Target, a DUF1018 domain-containing protein from Bacteroidia (possibly a single domain of it): MQTLMDRQQKLLLKKFHTLCGKAGIGEENKRAIVGSYGHVSSRDMSARELLDACEKIDISMRPNAVELDKWRKRLIAAIFGWRKALGKPSNMNEVKAIACRAAQAESFNAIPLERLRSLYYAFTKKQKDLEMVGELTAEELNYSAWVN

Starting design, a 72-residue minibinder: HLTEAEKIALLKARHREDVLRLGKATRDRLPKIEKEGGGDEFARQAQALKDFKEKLAQLKAEFDAELAEIKS

Backbone model:
């Protein structure tokens, strides 16, 4: 058991240094990362600590992650709003399914940023068009009520 | 036998019913367009709204013309 944990630690140690290379993390920054776990040498990091560090480096190499999260949330809200305006409130699974069909995407998290933005405006327009029917109806009723 | 005011009130009541019926039919049609699916659902919704605007304009023109006849 201890030998298996040592083997996993060594594999993750190699992965850590490979990911640092891919991310352009130099020795000074690498030592800062290791130090944040309370160690001087990366060899002293546990397998769990190395896994956590590798995951954080992977996340940092995603330059549009914040923008993707922003537009995913916006698109979800736009579809919920449209469904509520139809009188057919939906749950999260249904909203994501609608988004995937509209985007022709295999999964919601695979929808590209440009497509997320385009879909946001499309569903916002759908809701606005429904509201326009009500507005024009009310306007005509008000007009005809007051003419003599 | 009806007064001008009574004729106008009956015209207004009929017009109100027609406008409300048109609005309801349009809103009910939009969910059906979505349910039918297809890659051009946006075009189908745009056509339904165009049809609504045209029919509403027709109802308004008919109301205005009938009102003018009652007043002539």
């Amino acid at each position: 058991m201890q030998t298996l944990m040592d083997r996993q630690q060594k594999l993750l140690l190699k992965k850590f240094h490979t990911l640092c290379g891919k991310a352009g993390i130099g020795e000074e920054n690498k030592r800062a990362i290791v130090g944040s776990y309370g160690h001087v040498s990366s060899r002293d990091m546990s397998a769990r600590e190395l896994l956590d560090a590798c995951e954080k480096i992977d996340i940092s190499m995603r330059p549009n992650a914040v923008e993707l999260d922003k537009w995913r949330k916006r698109l979800i809200a736009a579809i919920f709003g449209w469904r509520k305006a139809l009188g057919k409130p939906s749950n999260m699974n249904e909203v994501k399914a609608i988004a995937c069909r509209a985007a022709q995407a295999e999964s919601f998290n695979a929808i590209p940023l440009e497509r997320l933005r385009s879909l946001y405006y499309a569903f916002t327009k759908k809701q606005k068009d429904l509201e326009m029917v009500g507005e024009l109806t009310a306007e005509e009723l008000n007009y005809s009520a007051w003419v003599n | 036998h009806l007064t001008e005011a009574e004729k106008i009130a009956l015209l207004k009541a009929r017009h109100r019913e027609d406008v409300l019926r048109l609005g309801k039919a349009t809103r009910d049609r939009l969910p059906k367009i979505e349910k039918e699916g297809g890659g051009d659902e946006f075009a189908r919704q745009a056509q339904a709204l165009k049809d609504f605007k045209e029919k509403l304009a027709q109802l308004k023109a008919e109301f205005d013309a009938e009102l003018a006849e009652i007043k002539s």

The site lay mainly along a helical stretch of the target from Lys125 to Ala145, where hydrophobic residues such as Val133, Leu136 and Leu141 were interspersed with the charged Lys126, Asp129 and Glu140. It was flanked by target Trp82, Ala85 and Leu86 at one end and the loop residues Val147 and Asn148 at the other. The binder met this surface with two helices. All structures and binding effects described here were computed, and none was measured. Each design was made from the template, meaning the best design so far, and substitutions always refer to the binder.

The first design combined F63S and K71N in helix 2. Phe63 had packed against target Tyr143, Ser144 and Val147, and Lys71 had hydrogen-bonded to the backbone of target Asn148. The pair was predicted to bind worse. Ser63 touched target Trp146 instead, and Asn71 made no lasting contact. Either loss could have been responsible.

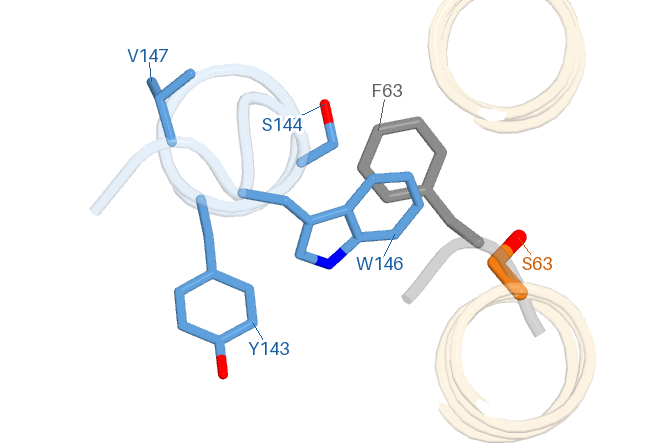
F63S with target Tyr143, Ser144, Trp146 and Val147, showing the old side chain in gray, the new in orange and the target residues in blue. Only one of the repeated predictions is pictured each time, with dashes for its possible hydrogen bonds; the text counts only contacts that most of the models share.

V19F and K71H changed a helix 1 valine that lay against target Thr137, Glu140 and Leu141, and the lysine beside target Asn148. Predicted binding was far worse. The binder could not be placed reliably, leaving no contacts to interpret. Crowding by the phenyl ring was plausible, but could not be separated from the effect of His71.

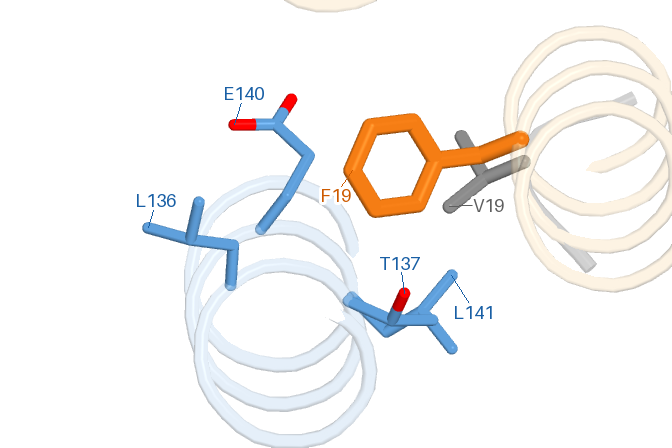
V19F among target Leu136, Thr137, Glu140 and Leu141.

R27K was paired with F63Y. Arg27 had hydrogen-bonded to the backbone of target Ala85, while Phe63 rested on target Tyr143, Ser144 and Val147. This design was predicted to bind about as well as the template. Lys27 lay against target Leu130 and Val133. Tyr63 still packed against target Tyr143 and Ser144 and hydrogen-bonded to the backbone of Ser144 and Val147, suggesting that another aromatic ring could fill the same role.

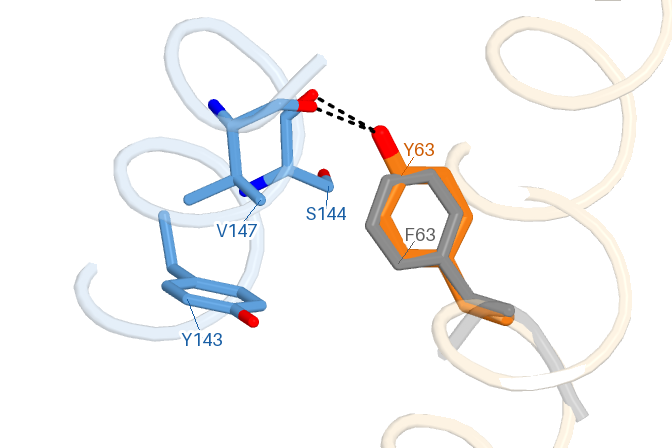
F63Y beside target Tyr143, Ser144 and Val147.

L20D put a carboxylate in place of a helix 1 leucine that touched target Leu141. Predicted binding was essentially unchanged. Asp20 only grazed target Thr137 and Leu141, so the leucine contact had probably contributed little.

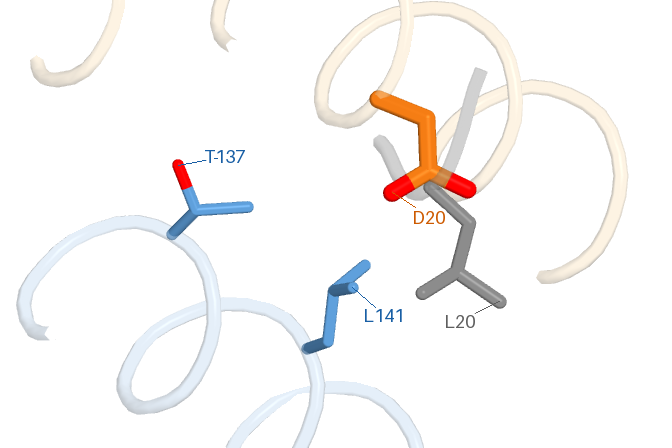
L20D near target Thr137 and Leu141.

H15T and K71Y replaced hydrogen-bonding residues in both helices: His15 had engaged target Glu140, and Lys71 the backbone of target Asn148. The design was predicted to bind far worse, and no dependable model of the complex emerged. Threonine may have been too short to reach the glutamate, although the bulky tyrosine could also have been at fault.

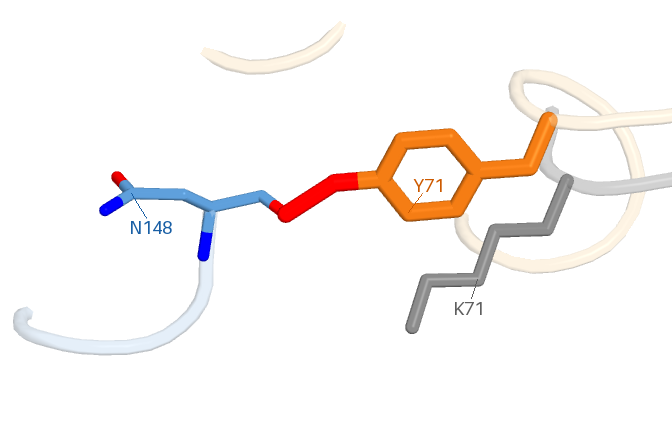
K71Y next to target Asn148.

G23L added a side chain where helix 1 had only brushed target Val133 and Thr137. It was predicted to bind much like the template. Leu23 packed against target Thr137, but binder Val19 lost contact with target Thr137 and Glu140, and binder Thr26 with target Val133. The leucine appeared to exchange existing packing for its own.

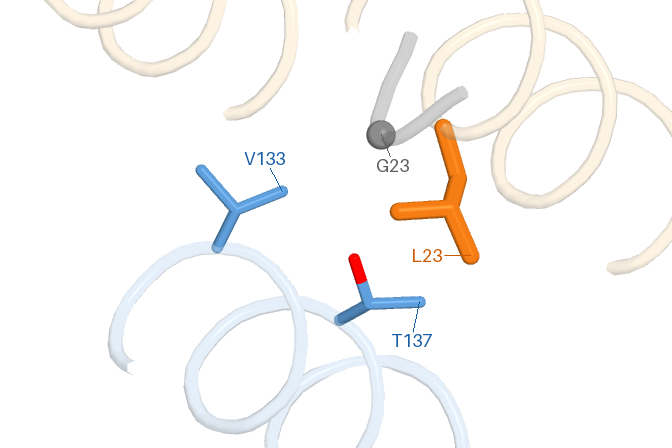
G23L opposite target Val133 and Thr137.

L20N introduced a neutral amide at the leucine that contacted target Leu141. The prediction was neither better nor worse. Like aspartate, Asn20 scarcely reached target Thr137 and Leu141, supporting the view that this position did not need a hydrophobic residue.

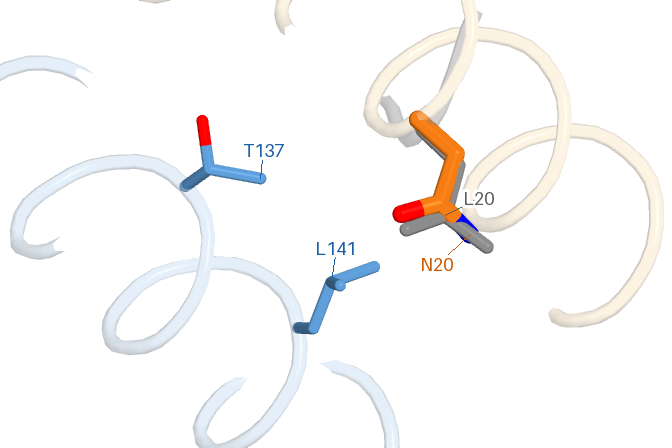
L20N near target Thr137 and Leu141.

K60W replaced the helix 2 lysine that lay against target Glu140 and formed a salt bridge with it. This substitution alone was predicted to make binding far worse. The binder's position became uncertain, probably because tryptophan removed the glutamate's charge partner and put a large, rigid ring in place of a flexible chain.

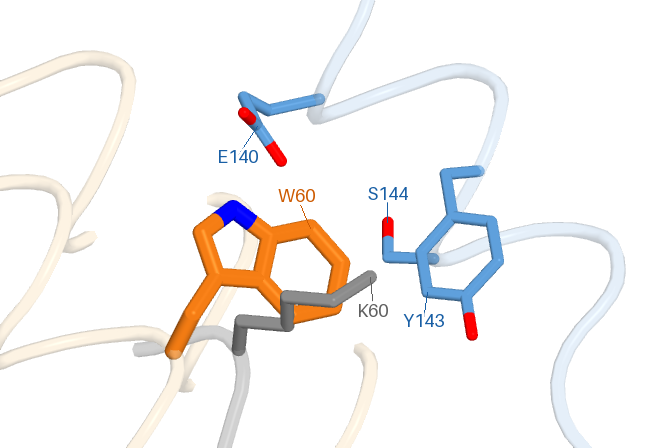
K60W with target Glu140, Tyr143 and Ser144.

F63N exchanged the ring resting on target Tyr143, Ser144 and Val147 for a small polar group. The design was predicted to bind worse. Asn63 held no stable contact, and binder Lys12 lost its hydrogen bonds to the backbone of target Ala145 and Val147. In this template, the ring may have helped position the target's terminal segment for its other partners.

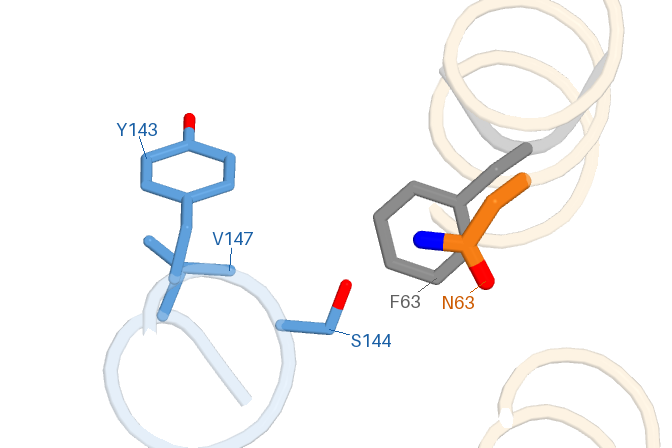
F63N beside target Tyr143, Ser144 and Val147.

V19I added one carbon to the valine lying against target Thr137, Glu140 and Leu141. Predicted binding stayed about level. Ile19 touched the same residues, so a modest enlargement seemed to be accommodated without adding useful packing.

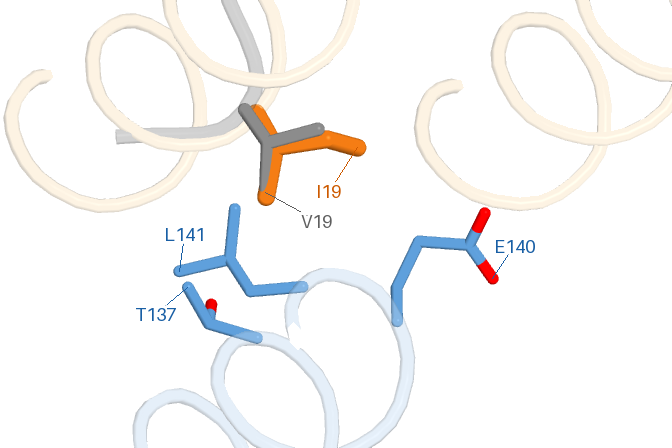
V19I among target Thr137, Glu140 and Leu141.

K12Y altered the helix 1 lysine that hydrogen-bonded to the backbone of target Ala145 and Val147. Worse binding was predicted. Tyr12 lay against target Ser144 and Ala145 without those bonds, and binder Lys71 lost its hold on target Asn148. An ammonium group on a flexible chain probably suited the exposed backbone carbonyls better than a ring did.

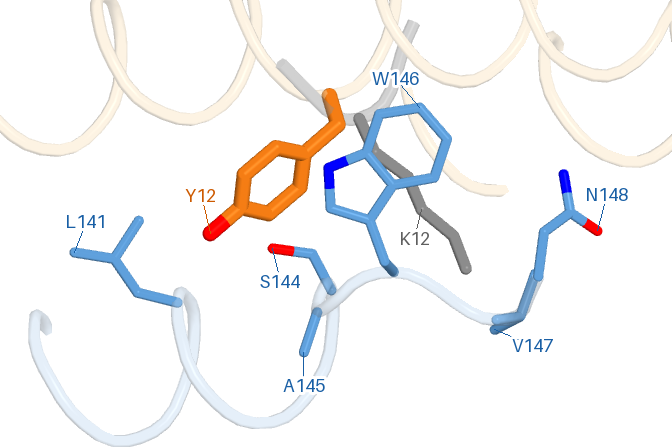
K12Y with target Leu141 and the segment from Ser144 to Asn148.

R27P and L56R changed the arginine bonded to the backbone of target Ala85 and a helix 2 leucine that packed against target Leu136 and Glu140. Together they were predicted to bind far worse, with no trustworthy bound arrangement. Proline could have distorted helix 1, and arginine could have forced a charge into a closely packed spot, but neither was tested alone.

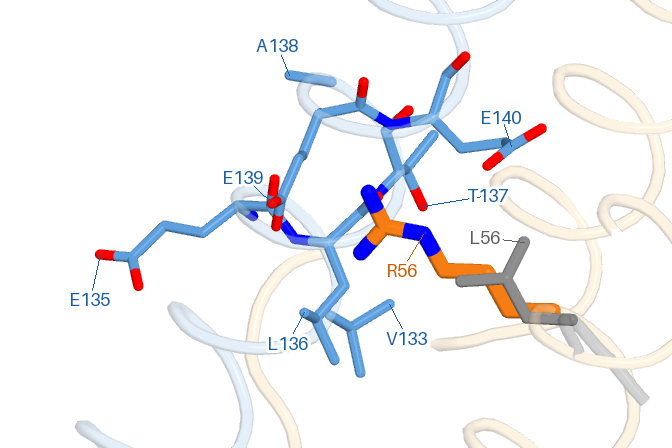
L56R, overlaid on the template's pose, with target Val133 and Glu135 to Glu140.

F63I placed a branched aliphatic side chain where the ring had met target Tyr143, Ser144 and Val147. It was predicted to bind worse than the template. Ile63 made no persistent contact, and binder Lys12 lost its bond to target Ala145. Hydrophobicity alone apparently did not replace the reach and flat face of the ring here.

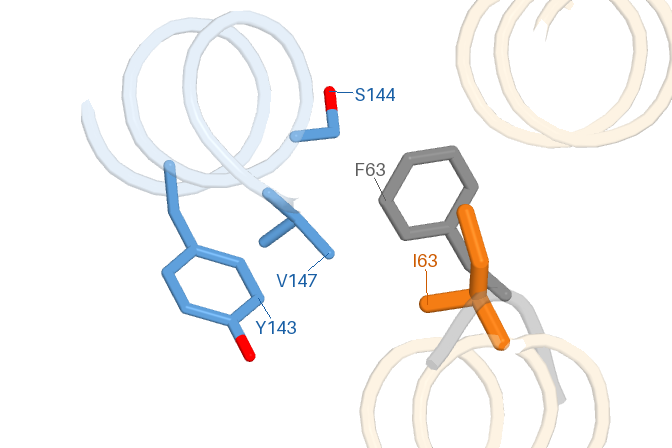
F63I beside target Tyr143, Ser144 and Val147.

D64E lengthened the helix 2 aspartate that hydrogen-bonded to target Tyr143. No appreciable change in binding was predicted. Glu64 kept the bond, suggesting that a carboxylate of either length could reach the tyrosine.

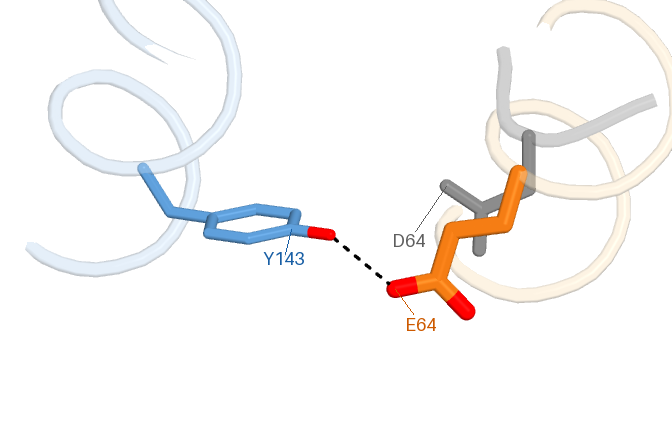
D64E next to target Tyr143.

V19A trimmed the valine in contact with target Thr137, Glu140 and Leu141. The design was predicted to bind about equally well. Ala19 made only glancing contact with target Thr137 and Leu141, while binder Arg27 and Leu30 gained packing on target Leu130 and Asp129, respectively, and some other contacts lapsed. The valine's packing was evidently minor or was offset by these shifts.

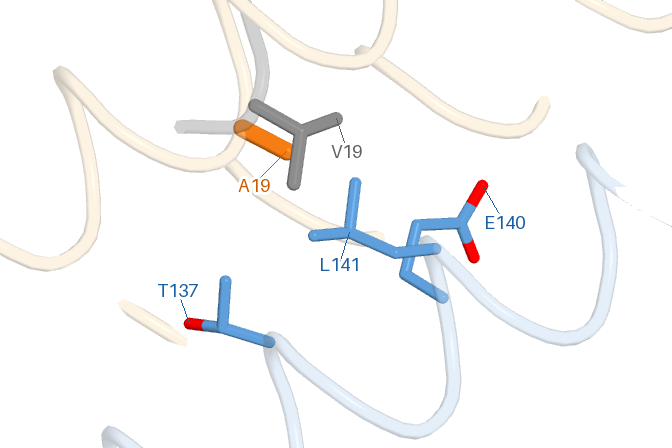
V19A among target Thr137, Glu140 and Leu141.

F52V shortened the helix 2 residue that covered target Val133 and Leu136. Binding was predicted to be worse. Val52 no longer engaged the target consistently, and new contacts from binder Leu56 and Lys60 did not make up for it. This hydrophobic patch in the middle of the site probably needed a large side chain to span the gap.

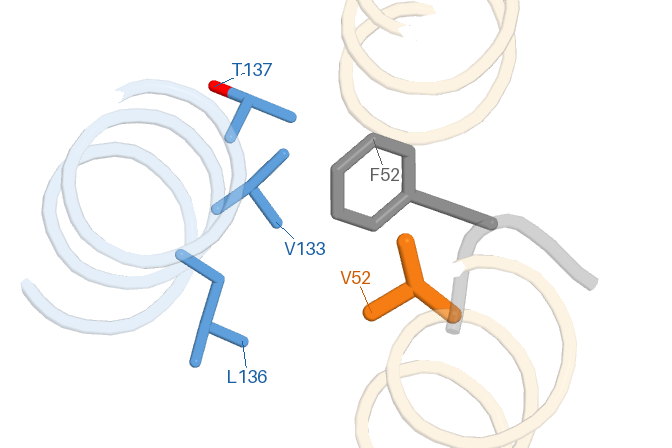
F52V opposite target Val133, Leu136 and Thr137.

Q45R, made on the still unchanged starting design, replaced a helix 2 glutamine that touched and hydrogen-bonded to target Lys126. It was predicted to bind better and became the template. Arg45 formed a salt bridge with target Asp129. Nearby, binder Glu34 gained contact with target Lys126, while binder Phe42 left target Ala122 and Lys126. Giving the aspartate a long, positively charged partner was the likely source of the gain.

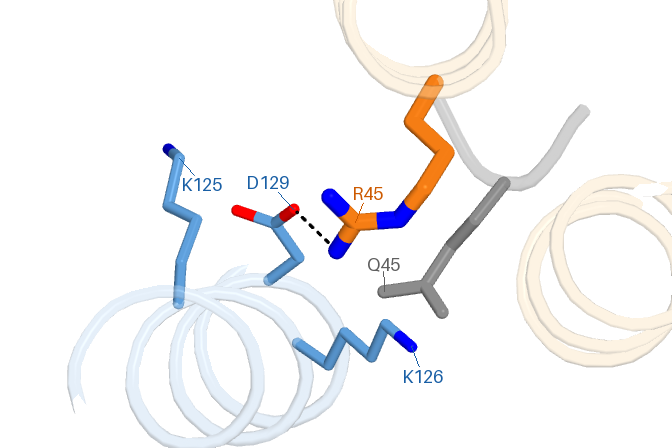
Q45R with target Lys125, Lys126 and Asp129.

P31I and K60R were introduced into the template carrying Arg45. Pro31 in helix 1 had touched target Leu86, and Lys60 had paired with target Glu140. The design was predicted to bind better, and both substitutions were carried forward. Ile31 remained against target Leu86, while Arg60 kept the salt bridge and also packed against target Tyr143. Removing proline may have steadied the helix, and the broad guanidinium group may have fitted better beside the tyrosine, but their separate contributions were unknown.

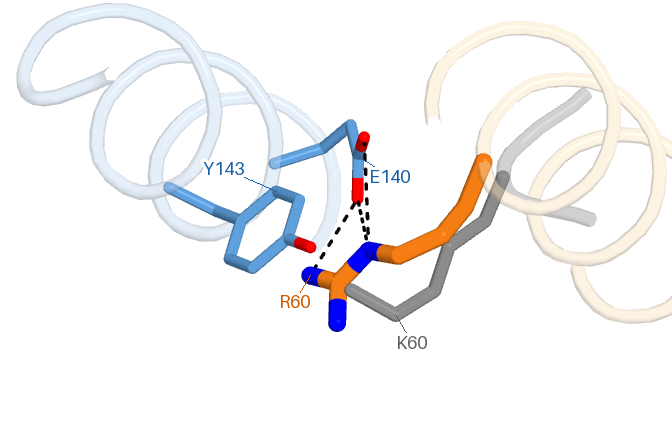
K60R with target Glu140 and Tyr143.

E41Q and F63I were then combined on this new template. Glu41 in helix 2 had formed a salt bridge with target Lys126, and Phe63 still lay on target Tyr143, Ser144 and Val147. Predicted binding was about the same, and the template was retained. Gln41 hardly reached the lysine, and Ile63 made no regular contact. The contacts did not explain why these losses were tolerated when F63I alone had been unfavorable in the starting design.

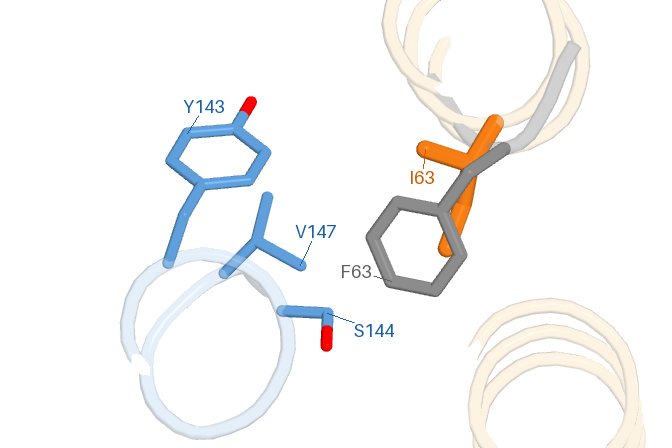
F63I, in the design with E41Q, beside target Tyr143, Ser144 and Val147.

The best design overall carried P31I, Q45R and K60R and was predicted to bind far better than the starting design, with a confidently modelled interface. Its sequence was: HLTEAEKIALLKARHREDVLRLGKATRDRLIKIEKEGGGDEFARRAQALKDFKEKLAQLRAEFDAELAEIKS

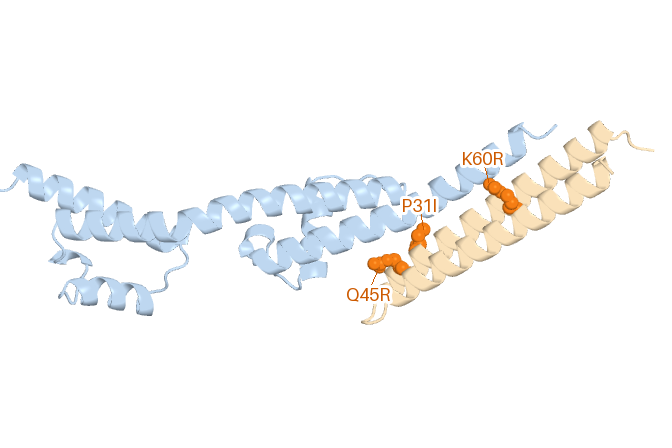
The whole final complex, with the target in pale blue, the binder in pale orange and the side chains that differ from the start as orange spheres.

Taken together, the predictions favored a binder that placed positive charges against the target's acidic residues on either side of a hydrophobic center. Arginine at binder position 45 paired with target Asp129, and lysine or arginine at 60 with target Glu140, which binder His15 also engaged. Between them, the large ring of binder Phe52 covered target Val133 and Leu136, alongside binder Leu56. At one end, binder Ile31 met target Leu86 and was favored jointly with Arg60. At the other, the predictions favored lysine at 12 to bond with the target backbone and an aromatic ring at 63, although the need for that ring depended on the surrounding sequence.

Binder positions 20, 23 and 64 accepted the substitutions tried without benefit, as position 19 did alanine and isoleucine. The predictions argued against aromatic replacements for Lys12 or Lys60, against shrinking Phe52 and, in the starting sequence, against removing the ring at 63. They strongly disfavored V19F with K71H, H15T with K71Y and R27P with L56R, though only as pairs.